An aspartate in a loop of the target, hydrogen-bonded to the binder's CDR3, marks this site, beside a helix that mixes aliphatic and charged side chains. The target is the putative Se/S carrier protein-like domain-containing protein from Cetobacterium, possibly one domain of it, and the binder is a nanobody. Every structure and binding effect here is computed, not measured.

Target sequence: MNQEIFLLLAAESTHLVMKIEKILLDNNLVVRVIPLPTELKATCGLSVKCNMEDLEIIKKLLKENEVQVDFYKGSKIGFKKEFELLTF

Starting nanobody: EVKLVESGGGLVQPGGSLRLSCAASGFLSNDKGMGWYRQTPGKQRDLVADIRIKGKALYGDSVKGRFTISRDNTKNTVYLQMNSLKPEDTAVYYCARSIKEGGFTKYYWGQGTQVTVSS

Numbering runs sequentially along each chain and follows no antibody scheme. At the start, binder T105 and Y107 hydrogen-bond to that aspartate, D54. T105 also bonds to target N51, Y107 rests on target E53, and K100 lies against target V30. In CDR2, D50 and R52 meet target I57, R52 also engages target N27, L58 covers target K60 and L61, and K56 pairs with target E64. From the framework, L47 touches target E56 and D61 forms a salt bridge with target K60.

All substitutions are in the binder. Each mutant is made from and compared with the parent, the best design so far.

## Mutant 1

K32V with G103D is predicted to be advantageous. K32 has no stable partner, whereas valine settles against target N28. G103 only grazes target V30 and N51, while D103 makes a backbone hydrogen bond to N51. Elsewhere, L58 gains target I57 and R52 loses its bond to the backbone of target N27. Either substitution could supply the benefit, and both pass into the new parent.

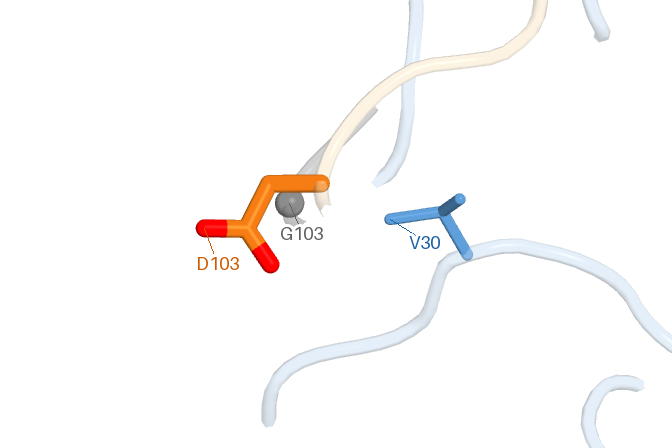
G103D near target V30, with the old side chain in gray, the new one in orange and the target in blue. The close-ups each come from a single predicted structure, whose polar contacts are dashed; the description keeps to bonds found in a majority of the models.

## Mutant 2

K56R with F104T is predicted to be tolerated, and the parent stays. Arginine preserves lysine's salt bridge to target E64 and its contact with L61, as suits another long, positive side chain. Position 104 remains at the fringe of target V30 and N51, so its aromatic ring appears dispensable.

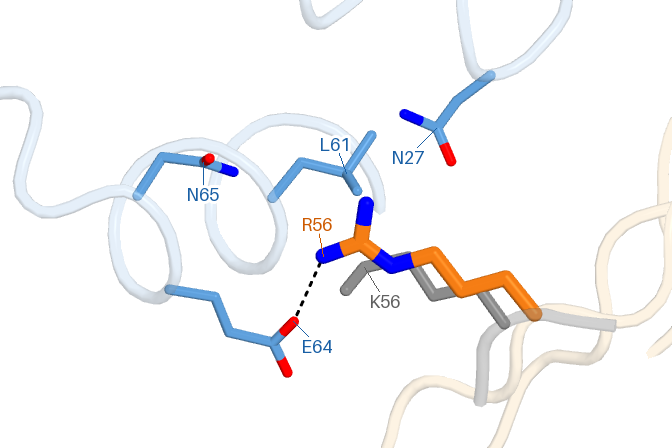
K56R among target N27, L61, E64 and N65.

## Mutant 3

Together, A57R, D103Y and Y107R are computed to be unfavorable. R57 loses a faint contact with target E64, and Y103 trades the bond to target N51 for packing against target R32. R107 bonds to the backbone of target E53 and forms a salt bridge with D54, while binder I53 gains target N28. However, T105 lets go of target D54, and the new contacts may not repay the lost hydrogen bonds.

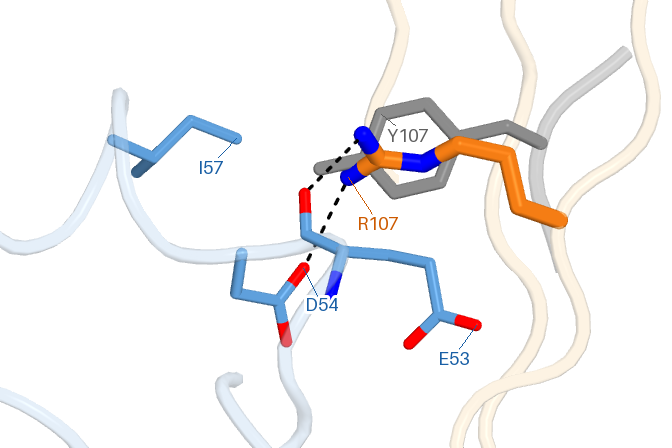
Y107R beside target E53, D54 and I57.

## Mutant 4

D50I plus D103H is predicted to be severely damaging. In the parent, these aspartates touch target I57 and bond to target N51, respectively. The mutant cannot be placed reliably on the target, so its contacts offer no explanation.

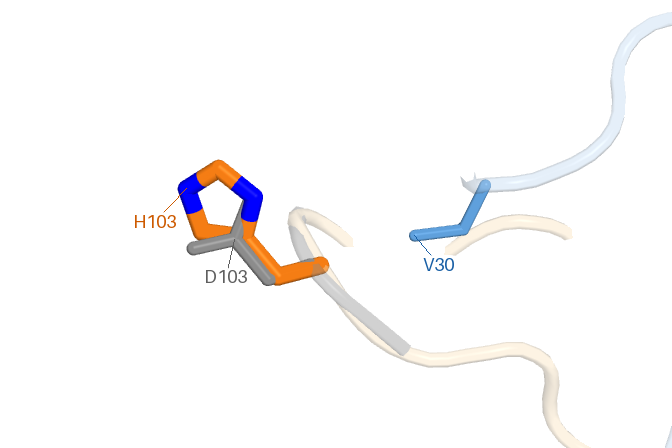
D103H with target V30.

## Mutant 5

I53L and G102R are computed to be neutral together and are not kept. Leucine skims target N28 just as isoleucine does, and R102 finds no lasting partner. The backbone bond from D103 to target N51 disappears, which suggests that this bond is not essential.

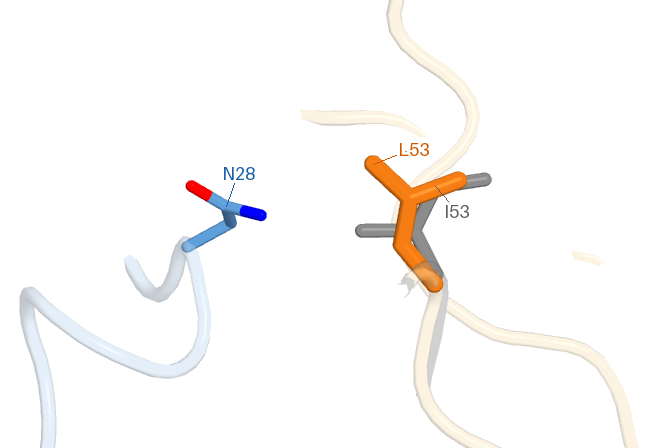
I53L next to target N28.

## Mutant 6

Combining A57R with Y107A is computed to be strongly unfavorable, and no dependable binding geometry emerges. Alanine lacks both the ring that rests on target E53 and the hydroxyl suited to target D54. A57R also occurs in the less impaired mutant 3, which points toward Y107A without isolating it.

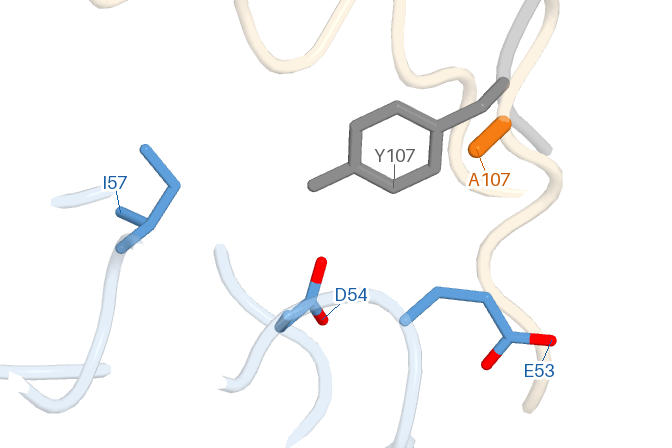
Y107A facing target E53, D54 and I57.

## Mutant 7

D50P, K56S and A57V are predicted to be highly damaging as a set, and the complex is too uncertain to read. Serine is probably too short to reach target E64, and proline may distort the strand that presents position 50 to target I57.

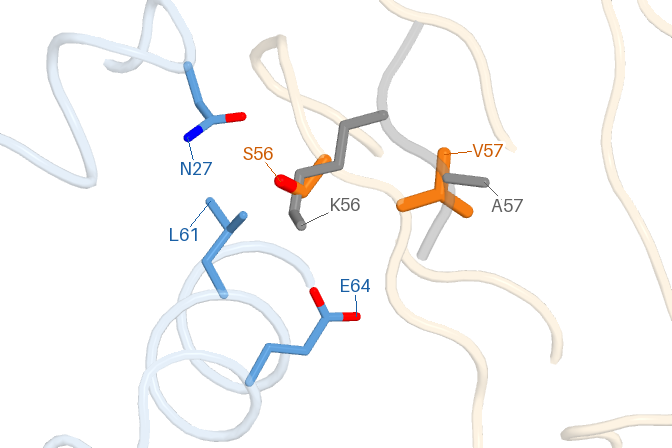
K56S and A57V overlaid on the parent's pose, with target N27, L61 and E64.

## Mutant 8

The pair R52Y and Y107P is computed to be very unfavorable. The parent uses these positions to contact target N27 on one side and E53 and D54 on the other. The mutant has no trustworthy pose, perhaps because CDR2 and CDR3 are disturbed at once.

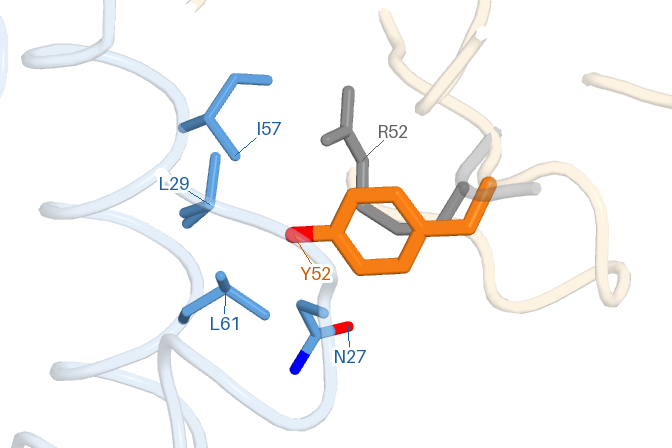
R52Y laid onto the parent's pose, near target N27, L29, I57 and L61.

## Mutant 9

D31V with F104K is computed to be favorable, and this mutant becomes the parent. Position 31 makes no persistent contact before or after, and K104 stays peripheral to target V30 and N51. Neighboring T105, however, gains a backbone hydrogen bond to target N51. The benefit may be indirect, through loop shape or a more positive charge near an acidic site.

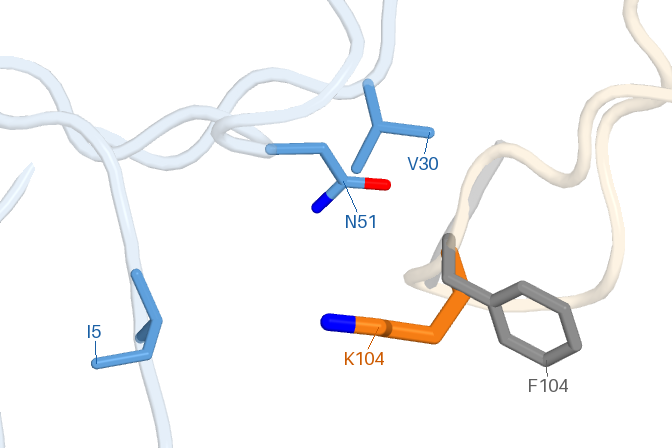
F104K near target I5, V30 and N51.

## Mutant 10

L58Y with Y107N is predicted to be severely damaging, leaving the binder's placement unresolved. A tyrosine may be too bulky where L58 fits against target I57 and L61, and asparagine is unlikely to match the reach of Y107 toward target D54.

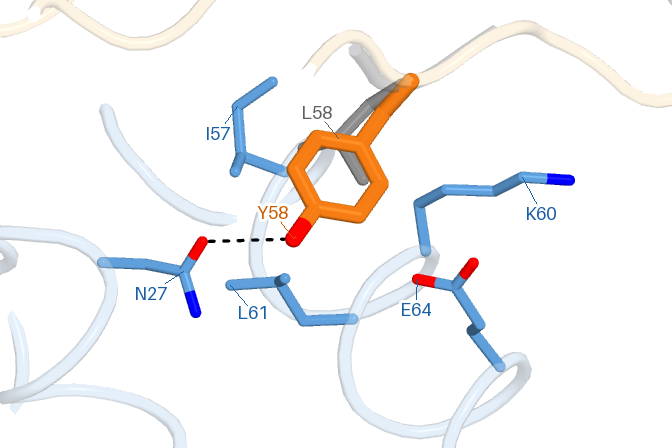
L58Y amid target N27, I57, K60, L61 and E64.

## Mutant 11

R52S and D103Y together are computed to be strongly unfavorable, with no reliable model of the complex. They replace residues that contact target N27 and N51, respectively. D103Y is compatible with a defined pose in mutant 3, so shortening R52 is the likelier cause, though the backgrounds differ.

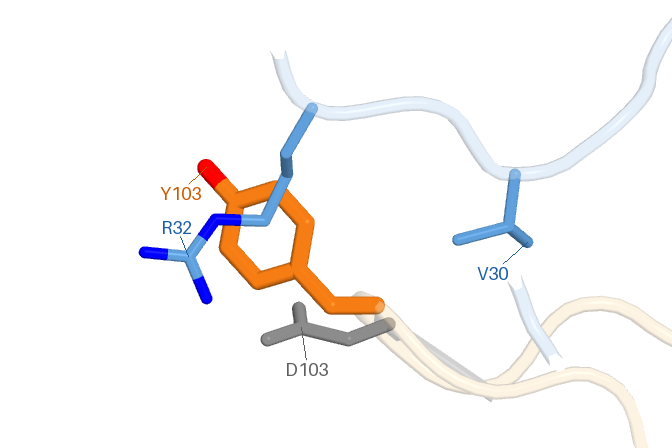
D103Y beside target V30 and R32.

## Mutant 12

The combination of R52Y, L58F and Y107F is predicted to be highly damaging, and its interface cannot be assigned. Rigid rings replace the side chains lying against target N27, I57 and L61, while F107 lacks a hydroxyl to offer target D54. Any of these could contribute.

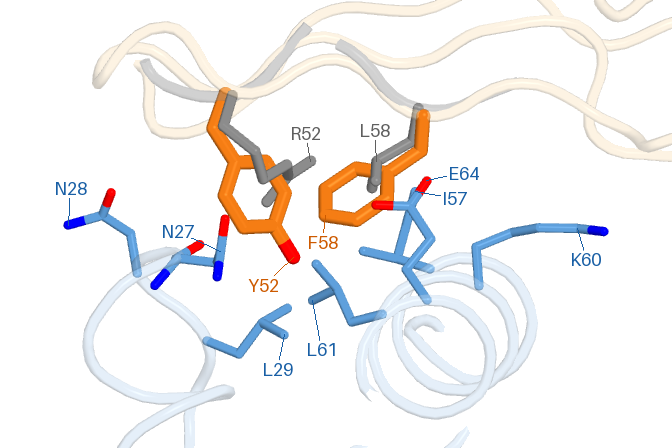
R52Y and L58F superposed on the parent's pose, with target residues including N27, I57, K60 and L61.

## Mutant 13

G102D plus Y107N is computed to be unfavorable. D102 loses glycine's slight contact with target V30. N107 merely brushes target E53 and no longer bonds to D54, a plausible source of the cost. New packing of binder Y37 on target E56, and of T105 on target E53, apparently does not compensate. Mutant 10 shares Y107N and fares worse, suggesting that L58Y is harder to accommodate than G102D.

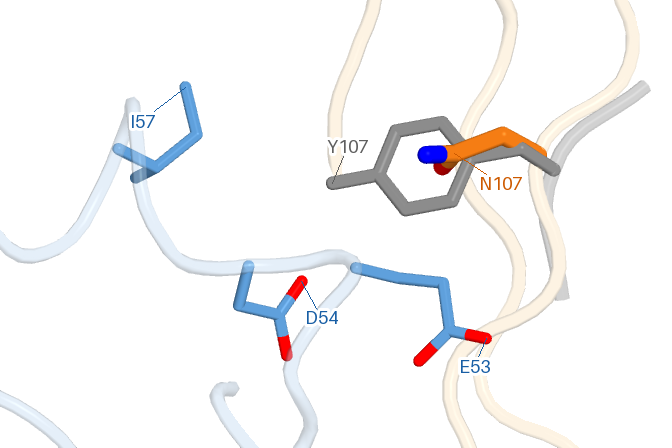
Y107N with target E53, D54 and I57.

## Mutant 14

V32D, K56R and K100R are predicted to be damaging in combination. D32 adds a hydrogen bond to target N28, and R100 reaches N28 and bonds to the backbone of target L29. R56 keeps target E64 but leaves L61, and T105 loses its backbone bond to target N51. Those losses, or the cost of stripping water from an aspartate, may outweigh the added polar contacts.

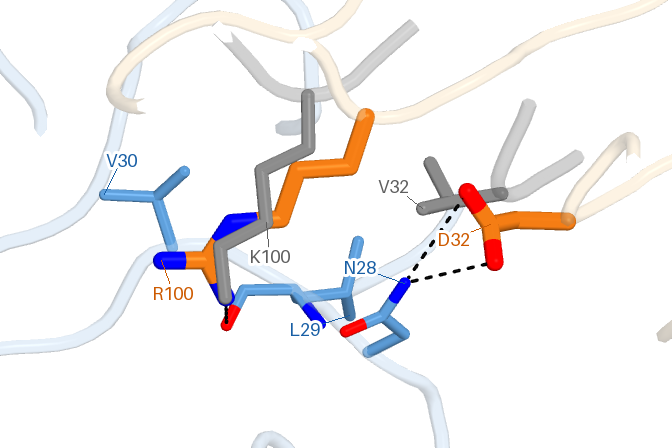
K100R and V32D around target N28, L29 and V30.

## Mutant 15

V32Y with K54Y is computed to be very unfavorable. Y32 extends from target N28 to L29 and bonds to target D54, while binder Y54 stays marginal near target D26. K100 gains target N28, but K56 slips off target L61 and T105 again loses its backbone bond to N51. The large ring at 32 may crowd the loops, although the contacts do not fully explain so large an effect.

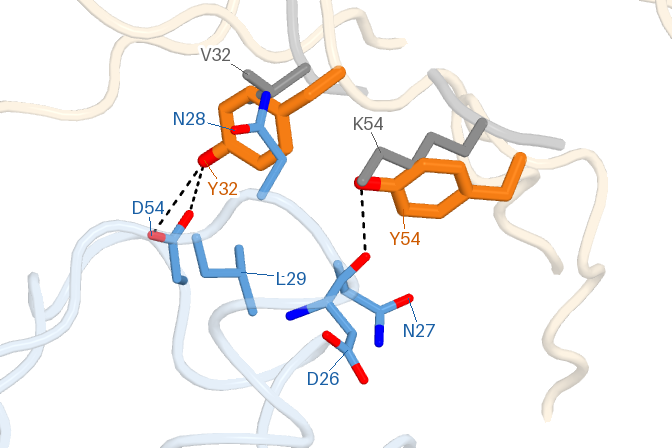
V32Y and K54Y with target D26, N27, N28, L29 and D54.

## Mutant 16

R52T paired with Y59D is predicted to be severely damaging, and no credible pose results. Threonine probably cannot span the distance to target N27 as arginine does. Y59 hardly meets target K60, so any cost there may come from the nanobody's own structure.

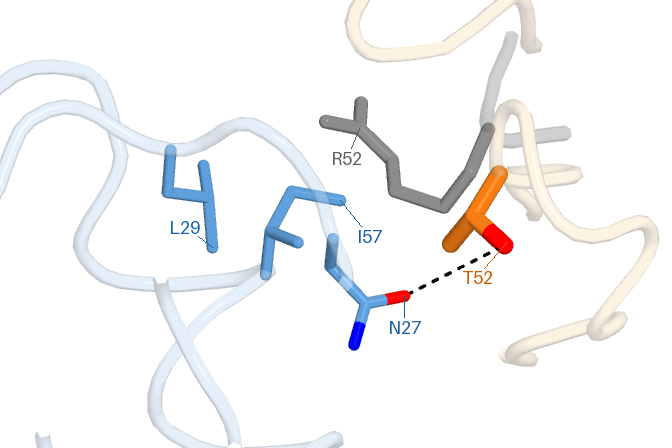
R52T near target N27, L29 and I57.

## Mutant 17

K56N with E101L is predicted to be tolerated, leaving the parent in place. N56 gives up both the salt bridge to target E64 and the contact with L61, while position 101 has no regular partner either way. The bridge seems to contribute little, as is common for exposed ion pairs.

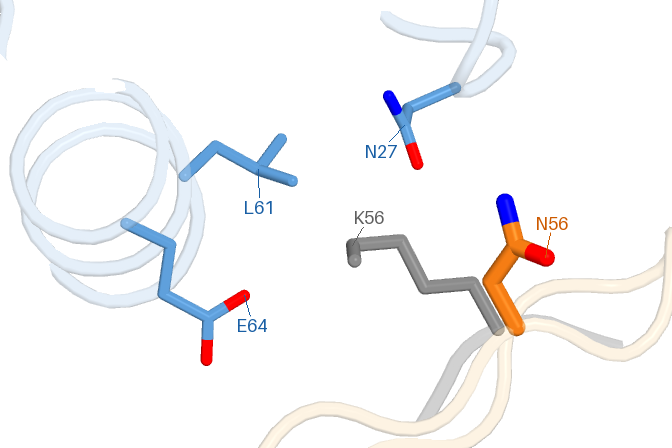
K56N opposite target N27, L61 and E64.

## Mutant 18

R52W and K54P are jointly computed to be strongly unfavorable, and the binding mode is undetermined. Tryptophan may not fit where arginine lies along target N27. Binder K54 is only at the edge of target D26 and N28, but proline could reshape CDR2.

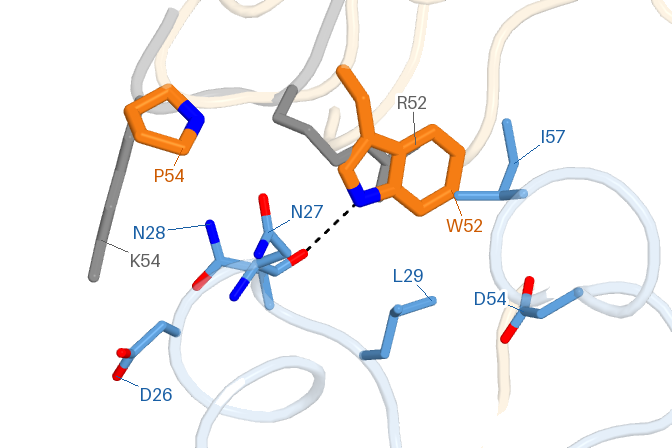
R52W and K54P with target residues including D26, N27, N28 and I57.

## Mutant 19

I53K, L58I and T105S are predicted to be advantageous, and all are carried forward. K53 remains in glancing contact with target N28. I58 keeps target L61 and shifts from I57 to K60. S105 retains threonine's hydrogen bonds to target N51 and D54 while shedding its packing against D54. A subtly better fit is plausible, but the contacts single out no substitution.

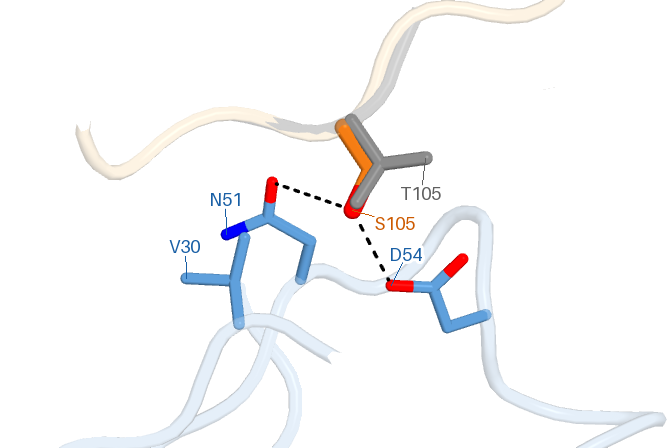
T105S beside target V30, N51 and D54.

## The resulting design

Mutant 19 is the best overall and is computed to be far more favorable than the start, with a confidently predicted interface. It carries D31V, K32V, I53K, L58I, G103D, F104K and T105S.

Final nanobody: EVKLVESGGGLVQPGGSLRLSCAASGFLSNVVGMGWYRQTPGKQRDLVADIRKKGKAIYGDSVKGRFTISRDNTKNTVYLQMNSLKPEDTAVYYCARSIKEGDKSKYYWGQGTQVTVSS

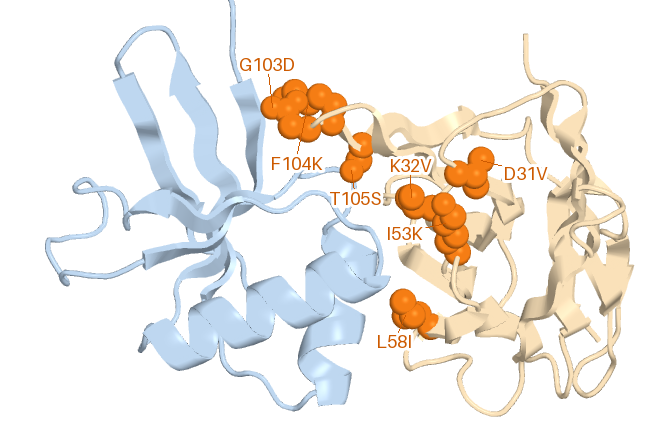
The whole final complex, with the target in pale blue, the binder in pale orange and side chains that differ from the start as orange spheres.

## What this target wants

At the target loop bearing N51, E53 and D54, the predictions favor a small hydroxyl side chain at binder position 105 and tyrosine at 107, supported by backbone bonds from 103 and 105 to N51. Along the target helix, they favor a branched aliphatic residue at 58 against L61, with binder D50 on I57 and binder R52 spanning N27 and I57. Every mutant that changes 50, 52 or 107 is predicted to bind worse, although each also carries another substitution.

Compact valine at binder position 32 suits target N28, with K100 nearby on target V30. The framework completes the modelled interface, with L47 against target E56 and I57 and D61 paired with target K60 and K63. Binder positions 53, 56, 101 and 104 appear more permissive.

The predictions argue against aromatic residues at 32, 52, 58 or 103 and against the prolines tried in CDR2 and CDR3, again on evidence from combined substitutions. They favor preserving the hydrogen bonds from binder 105 and 107 to target N51 and D54 over adding new contacts at their expense.